User: What surface does this minibinder cover on its target, a bacterial four-helix bundle protein?
Target: MSDFKKLDVWKKAYNLSLEVYKTTKNFPSDETFGLTSQIRRASVSISTNIAEGNGRIYSKEYIKFLSIARGSTMEVENLLMLSRDLGYINDETFIKLDKECRNIINMLYKLIKSVKKGNQNNNYIKEENFLIE
Starting binder: MTEAERILHRFPKFAKWPLEHARSSERRDEPSVQAIADRLESLLENGGTEAELDAAFAWFVDVMLN

The predicted pose of the binder on its target:
Amino acid sequence: MSDFKKLDVWKKAYNLSLEVYKTTKNFPSDETFGLTSQIRRASVSISTNIAEGNGRIYSKEYIKFLSIARGSTMEVENLLMLSRDLGYINDETFIKLDKECRNIINMLYKLIKSVKKGNQNNNYIKEENFLIE
Amino acid sequence: MTEAERILHRFPKFAKWPLEHARSSERRDEPSVQAIADRLESLLENGGTEAELDAAFAWFVDVMLN
């Protein structure tokens, strides 16, 4: 199995969470337990679910976690749109982060399709990839 | 328990990646980087509330990206 958590989609998800935390640092204090908390939690969920799925032996479980990660990325995109419309981030910041969300969404879609095309019989052949950690 | 709630209960595991980031950095010997790494390690080993983990990660971002 490829080591996705150490490569592109996981790294981009992790970096997105760093950018979300940096961006939301100056959100109004009224949002601390509202929008700020919601978008931060969604962003952390992306990389967390990619890592969780990568640790699973069975492809069907891997696909489930990747799908959750993709959904969390869409949630971040939605909350970024709300943040812009409420005036908390400017258009330049929104465009930058939205582009990263779309990139991750695409990468997860392609990864899910790739795992589905892979044979289910390879689940037990892939267990060697767990020993590197 | 919902899937979202399951994800929230796994939030402490997230701390291991900022910790690894801090410990492997070329800046790893800076006192501020060591302090964040020590805090993340403590939260990972001893547990912490979601608020404590959020604050620690926000602090990590401030130090490592500024």

Reply: It covers a helical face where the target's Trp10, Tyr14, Leu18, Tyr21 and Val44 offer aromatic and aliphatic surface, bordered by the positively charged Lys25, Arg40 and Arg41. The binder meets it with its first and third helices. All structures and changes in binding here are computed, not measured. Each variant is compared with the incumbent, the best design so far.

User: Compared with the start, does a binder with Phe14 to Lys and Glu50 to Lys bind better?

Reply: No, predicted binding declines, and the variant has no reliable placement on the target. Originally, Phe14 in the first helix rests against the target's Tyr14 and Val44, while Glu50 in the third forms a salt bridge with the target's Arg41. Lysine could bring charge onto a nonpolar patch or repel that arginine, but the effects cannot be separated.

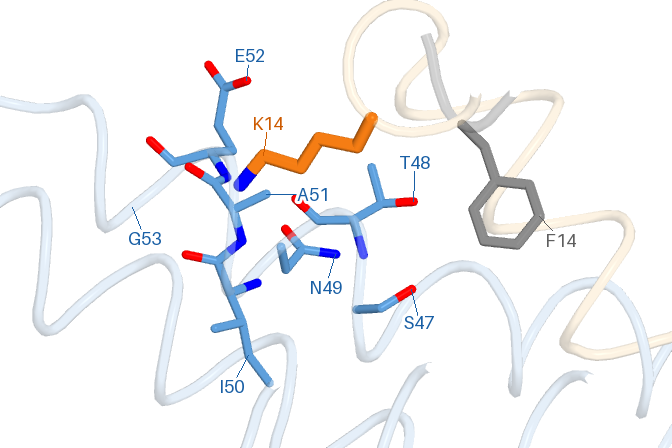
Phe14 to Lys, overlaid on the earlier pose, with the old side chain gray, the new one orange and target residues, including Ser47 and Thr48, blue. These views use one predicted model apiece and draw its polar contacts as dashes; the description keeps to bonds found in a majority of the models.

User: What do Asp54 to Glu and Asp62 to Gln do to affinity?

Reply: They lower predicted affinity, leaving the binding geometry uncertain. In the incumbent's third helix, Asp54 hydrogen-bonds to the target's Tyr21 and pairs with its Arg40, and Asp62 pairs with its Lys25. One substitution lengthens an acid and the other removes a charge; either might matter.

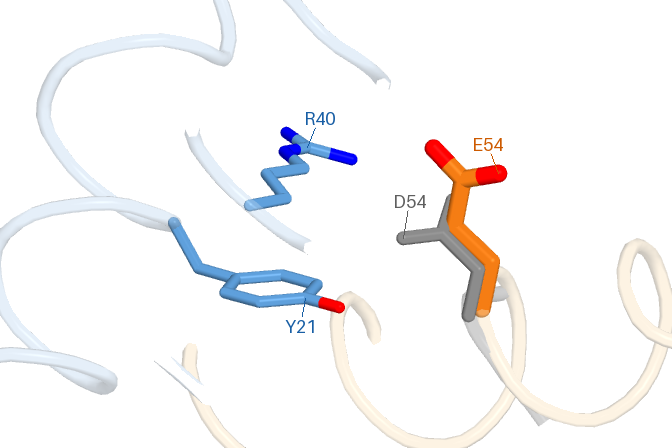
Asp54 to Glu, overlaid on the earlier pose, beside the target's Tyr21 and Arg40.

User: Would Phe57 to Tyr help or hurt the interaction?

Reply: It is predicted to hurt, and no dependable pose emerges. Phe57, in the third helix, lies against the target's Ser17, Leu18 and Tyr21. The added hydroxyl may be hard to accommodate on that largely nonpolar surface.

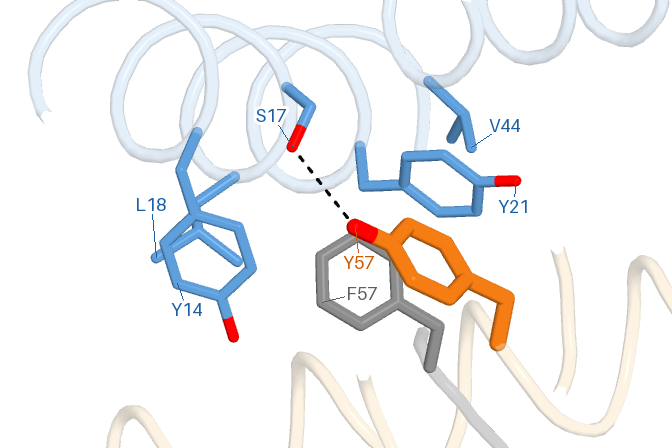
Phe57 to Tyr with the target's Ser17, Leu18 and Tyr21.

User: Say what Glu3 to Lys does to the interaction.

Reply: It loosens the modelled interaction, and the pose becomes uncertain. Glu3, early in the first helix, has no consistent target contact, so contacts do not explain this. The starting interface may simply be easy to upset, which argues for caution in interpreting its other losses.

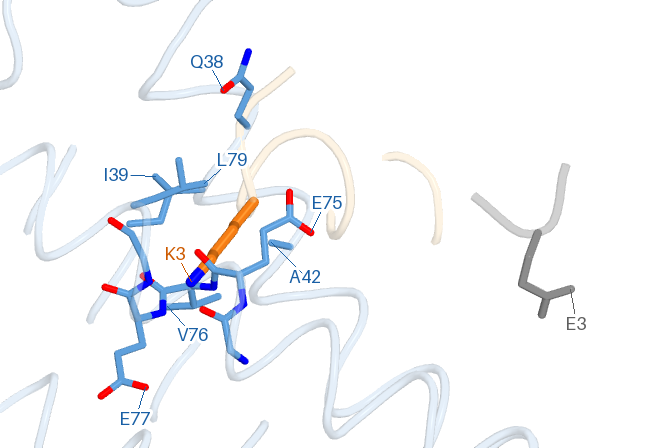
Glu3 to Lys, overlaid on the earlier pose, with target residues including Gln38 and Glu75.

User: If the incumbent acquires Phe57 to Trp and Asp62 to Asn, which way does binding move?

Reply: Downward, by prediction, with no trustworthy placement. Tryptophan may crowd the target's Leu18 and Tyr21, where Phe57 sits, and neutral asparagine cannot keep the salt bridge to the target's Lys25. Neither effect is isolated.

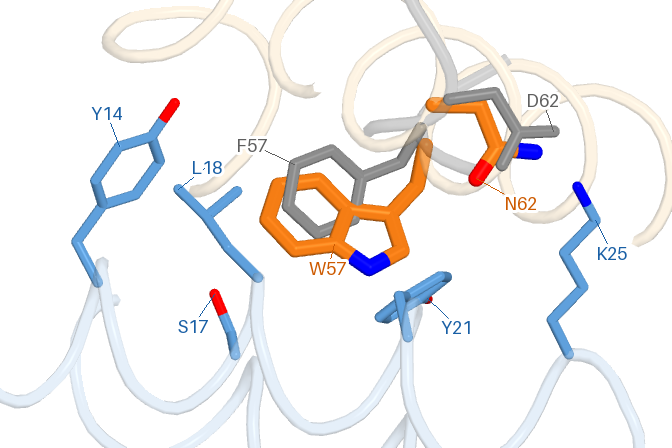
Phe57 to Trp and Asp62 to Asn, overlaid on the earlier pose, near the target's Leu18, Tyr21 and Lys25.

User: Does the version with Pro18 to Leu and Phe57 to Met improve on the incumbent?

Reply: Yes, predicted binding improves greatly, and this variant becomes the incumbent. The binder's Leu18 touches the target's Tyr14, as proline did, while Met57 keeps only the target's Tyr21. New contacts appear along the first helix: Arg10 hydrogen-bonds to the target's Asn49, Lys13 meets its Thr48, and Phe14 reaches its Ser17. Removing proline may steady that helix, and flexible methionine may let it settle closer, but the credit belongs to the pair.

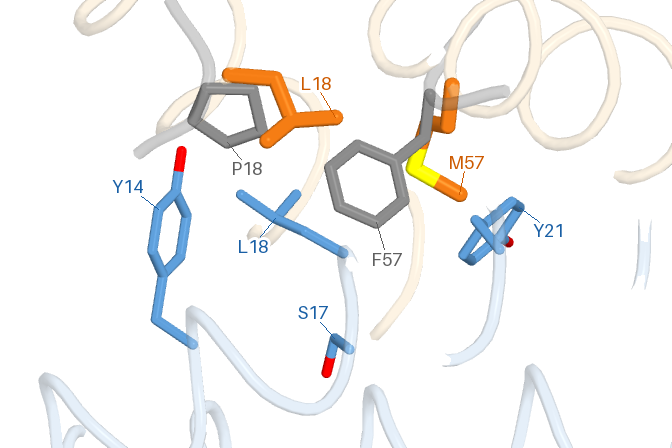
Pro18 to Leu and Phe57 to Met with the target's Tyr14, Ser17, Leu18 and Tyr21.

User: What does Arg10 to Glu do to affinity?

Reply: It raises predicted affinity and is carried forward. Arg10 touches the target's Thr48, hydrogen-bonds to its Asn49 and forms a salt bridge with its Glu52. Glutamate gives up the bridge but keeps the other partners and adds a hydrogen bond to the target's Ser45. The binder's Arg6 also reaches the target's Phe65 and Ile68. A hydrogen-bond acceptor plausibly suits this polar patch, though the gain may partly arise elsewhere.

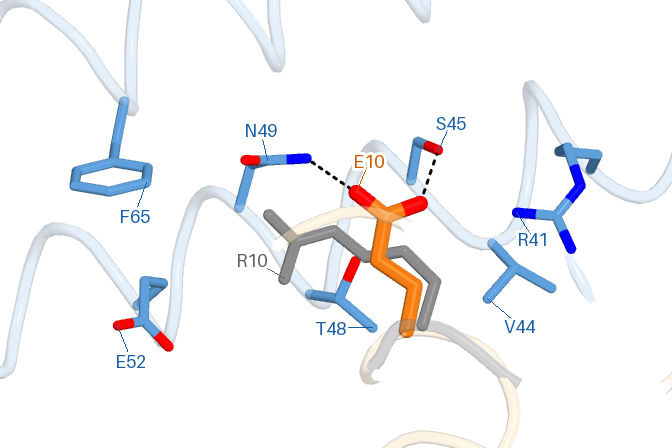
Arg10 to Glu with the target's Ser45, Thr48, Asn49 and Glu52.

User: Would Glu20 to Ser with Met57 to Leu help or hurt?

Reply: The pair is predicted to hurt badly. Serine loses the salt bridge from Glu20, in the first helix, to the target's Lys5, while Leu57 still touches the target's Tyr21. The binder's Trp17 also leaves the target's Phe4, and the new Arg6 contacts disappear. The missing charge or leucine's branched shape could be responsible.

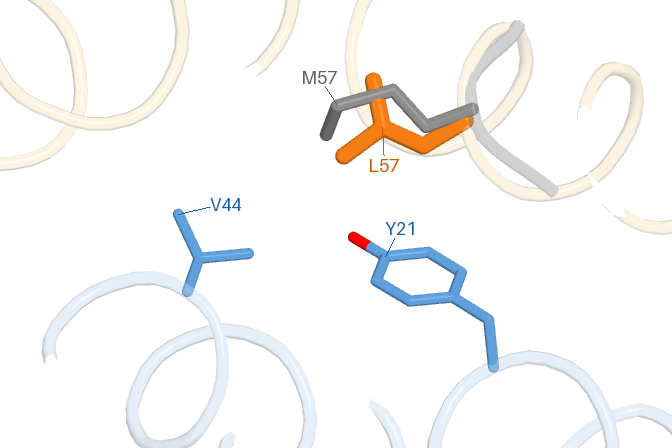
Met57 to Leu with the target's Tyr21 and Val44.

User: Say what Pro12 to Arg does to the interaction.

Reply: It tightens the predicted interaction, giving a new incumbent. Neither residue holds a steady contact with the target. Elsewhere, the binder's Ile7 gains the target's Arg41, while Arg6 leaves the target's Phe65 and Ile68. The benefit is presumably indirect: proline lacks the backbone hydrogen-bond donor that a helix uses, so arginine may make the first helix more regular.

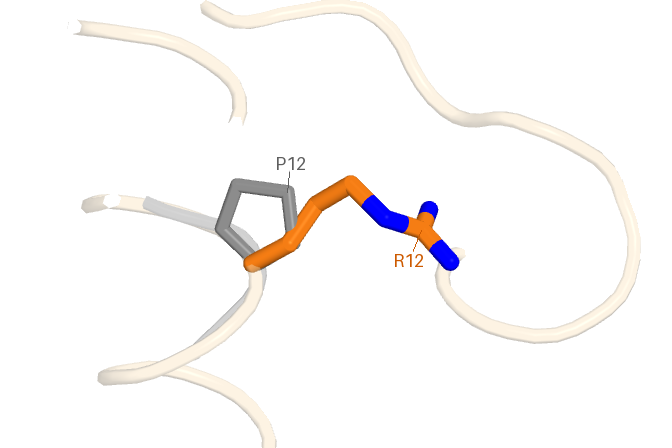
Pro12 to Arg, with no target residue near enough to draw.

User: If the incumbent acquires Phe14 to Asn, which way does binding move?

Reply: Sharply downward, according to the prediction. The binder's Phe14 nestles among the target's Tyr14, Ser17, Leu18 and Val44. Asparagine keeps only Val44 of these, instead hydrogen-bonding to the target's Ser45, Thr48 and Arg41 backbone. The pose shifts, and the binder's Glu10 moves toward that arginine. New hydrogen bonds apparently cannot replace a ring covering this hydrophobic patch.

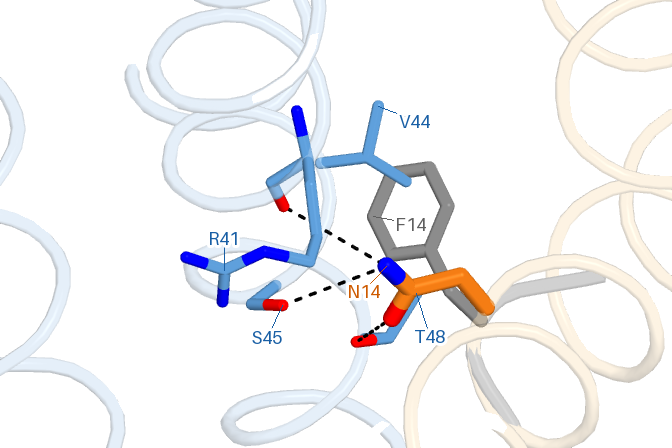
Phe14 to Asn, with the old binder overlaid on the new pose, near the target's Arg41, Val44, Ser45 and Thr48.

User: Does the Phe60 to Tyr version bind better than the incumbent?

Reply: No, predicted binding is on a par, so the incumbent stays. Phe60, in the third helix, only grazes the target's Leu18; tyrosine brushes both that residue and the target's Tyr14. The binder's His21 loses its hydrogen bond to that Tyr14. Position 60 seems peripheral enough to accept a hydroxyl.

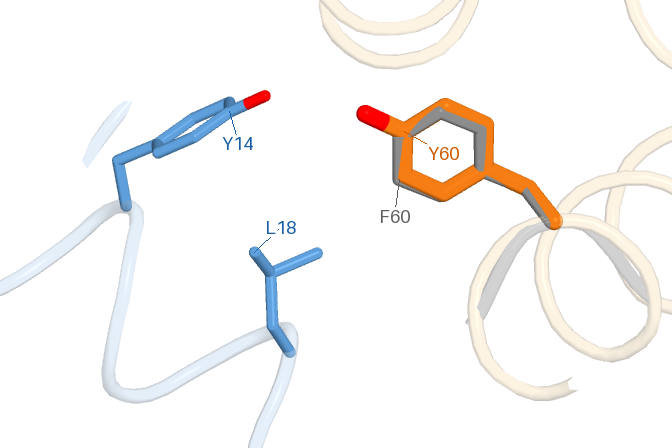
Phe60 to Tyr with the target's Tyr14 and Leu18.

User: What does Met57 to Tyr do to affinity?

Reply: It lowers predicted affinity steeply. Met57 lies against the target's Tyr21, whereas the variant cannot be placed reliably. Tyrosine has now fared poorly here in place of both phenylalanine and methionine, suggesting that a rigid ring with a polar tip fits this space badly.

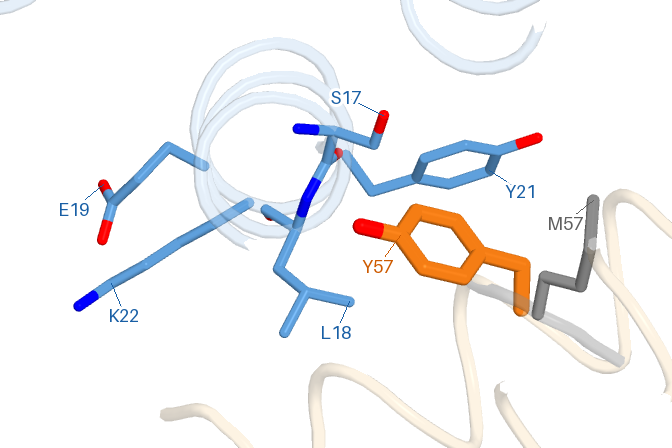
Met57 to Tyr, overlaid on the earlier pose, near the target's Leu18, Tyr21 and Lys22.

User: Would Asp62 to Ser help or hurt?

Reply: Neither, really, in the prediction, and it is not kept. The salt bridge to the target's Lys25 dwindles to a glancing touch, while the binder's His9 gains a hydrogen bond to the target's Glu52. The bridge looks dispensable here, perhaps because water competes for charges at an interface's edge. That casts some suspicion on the substitutions earlier paired with changes at Asp62, although those were in a different background.

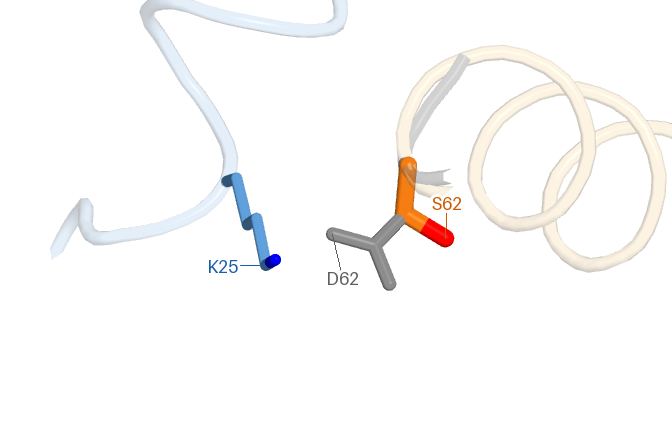
Asp62 to Ser beside the target's Lys25.

User: Say what His21 to Ser does to the interaction.

Reply: Nothing notable; the modelled interaction holds and the incumbent stands. The binder's His21, in the first helix, hydrogen-bonds to the target's Tyr14, which the shorter serine scarcely reaches. As the Phe60 variant also suggests, this bond seems to contribute little.

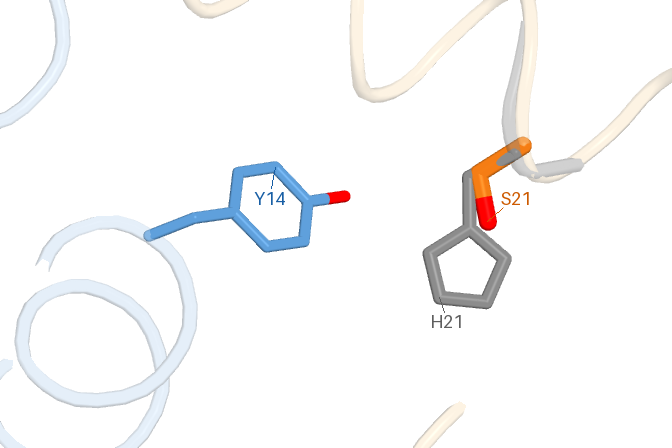
His21 to Ser beside the target's Tyr14.

User: If the incumbent acquires Glu10 to Arg, which way does binding move?

Reply: Probably nowhere; predicted binding stays flat, and glutamate remains. Arginine still lies against the target's Ser45 and Thr48 but lacks the hydrogen bonds to its Ser45 and Asn49. Glutamate's earlier advantage does not reappear with Arg12 present, so it may depend on context. Both long side chains can cover this spot despite their opposite charges.

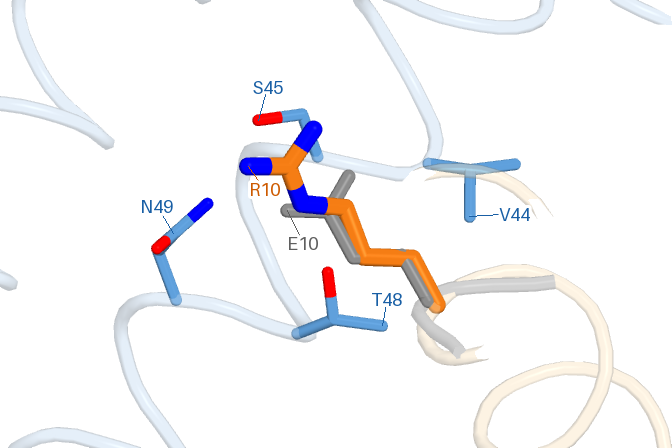
Glu10 to Arg with the target's Ser45, Thr48 and Asn49.

User: Does the Trp17 to Tyr version improve on the incumbent?

Reply: No, predicted binding is about equal, so tryptophan stays. Trp17, in the first helix, spans the target's Phe4, Trp10, Tyr14, Ser47, Thr48 and Ala51. Tyrosine retains all but Ala51, and the binder's Phe60 settles against the target's Leu18. Either aromatic ring appears able to fill this site.

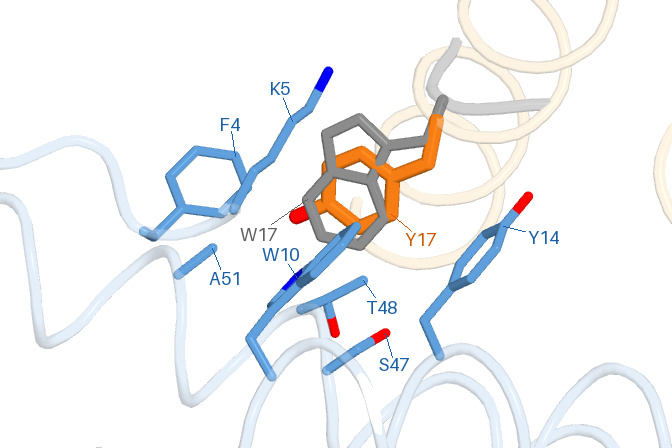
Trp17 to Tyr among the target's Phe4, Trp10, Tyr14, Ser47, Thr48 and Ala51.

User: What do Glu50 to Asp and Asp54 to Phe do to affinity?

Reply: They lower predicted affinity greatly, and no credible pose remains. In the incumbent, Glu50 pairs with the target's Arg41, while Asp54 engages its Arg40 and Tyr21. The shorter aspartate may fall out of reach, and phenylalanine supplies neither charge nor a comparable hydrogen bond. Their separate costs are unknown.

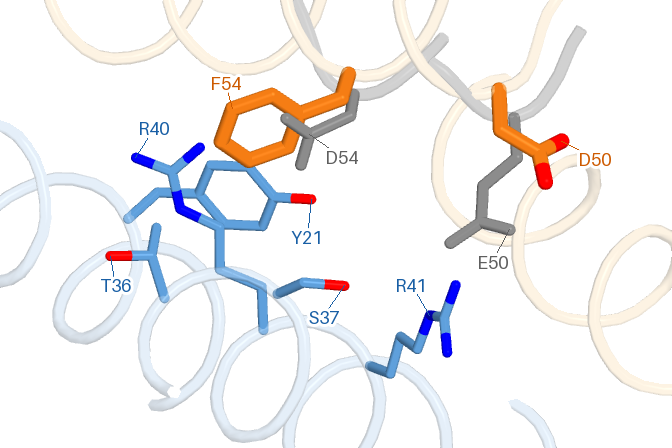
Glu50 to Asp and Asp54 to Phe, overlaid on the earlier pose, near the target's Tyr21, Arg40 and Arg41.

User: Which design comes out best overall?

Reply: The one carrying Arg10 to Glu, Pro12 to Arg, Pro18 to Leu and Phe57 to Met. It is predicted to bind far better than the start, with a confidently modelled interface.
Final binder: MTEAERILHEFRKFAKWLLEHARSSERRDEPSVQAIADRLESLLENGGTEAELDAAMAWFVDVMLN

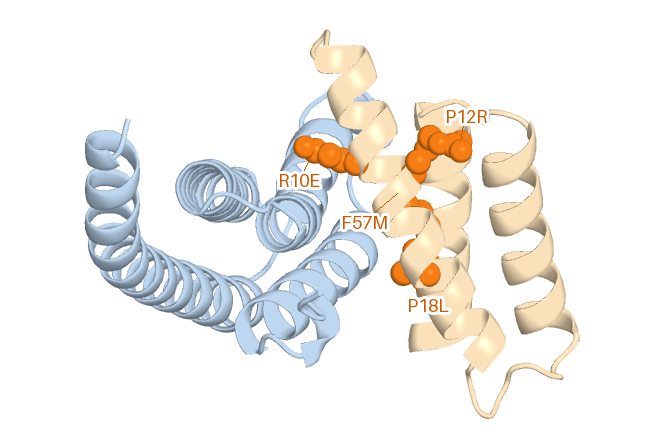
The final complex, with the target pale blue, the binder pale orange and side chains that differ from the start as orange spheres.

User: What does this target want from a binder?

Reply: The predictions favor a hydrophobic center: phenylalanine at binder position 14 against the target's Tyr14, Leu18 and Val44, and tryptophan or tyrosine at 17 beside its Trp10. Methionine at 57, against the target's Tyr21, is favored together with leucine at 18. The binder's Val61 and Leu65 extend the cover over the target's Leu18, though neither is varied.

Around that center, the predictions favor keeping the binder's Glu50, Asp54 and Glu20 opposite the target's Arg41, Arg40 and Lys5, with the caveat that each is changed only alongside another residue. Binder position 10 accepts glutamate or arginine, and positions 21, 60 and 62 show some latitude. They disfavor a polar replacement at 14, tyrosine at 57 and proline at 12, and possibly tryptophan or leucine at 57 and proline at 18.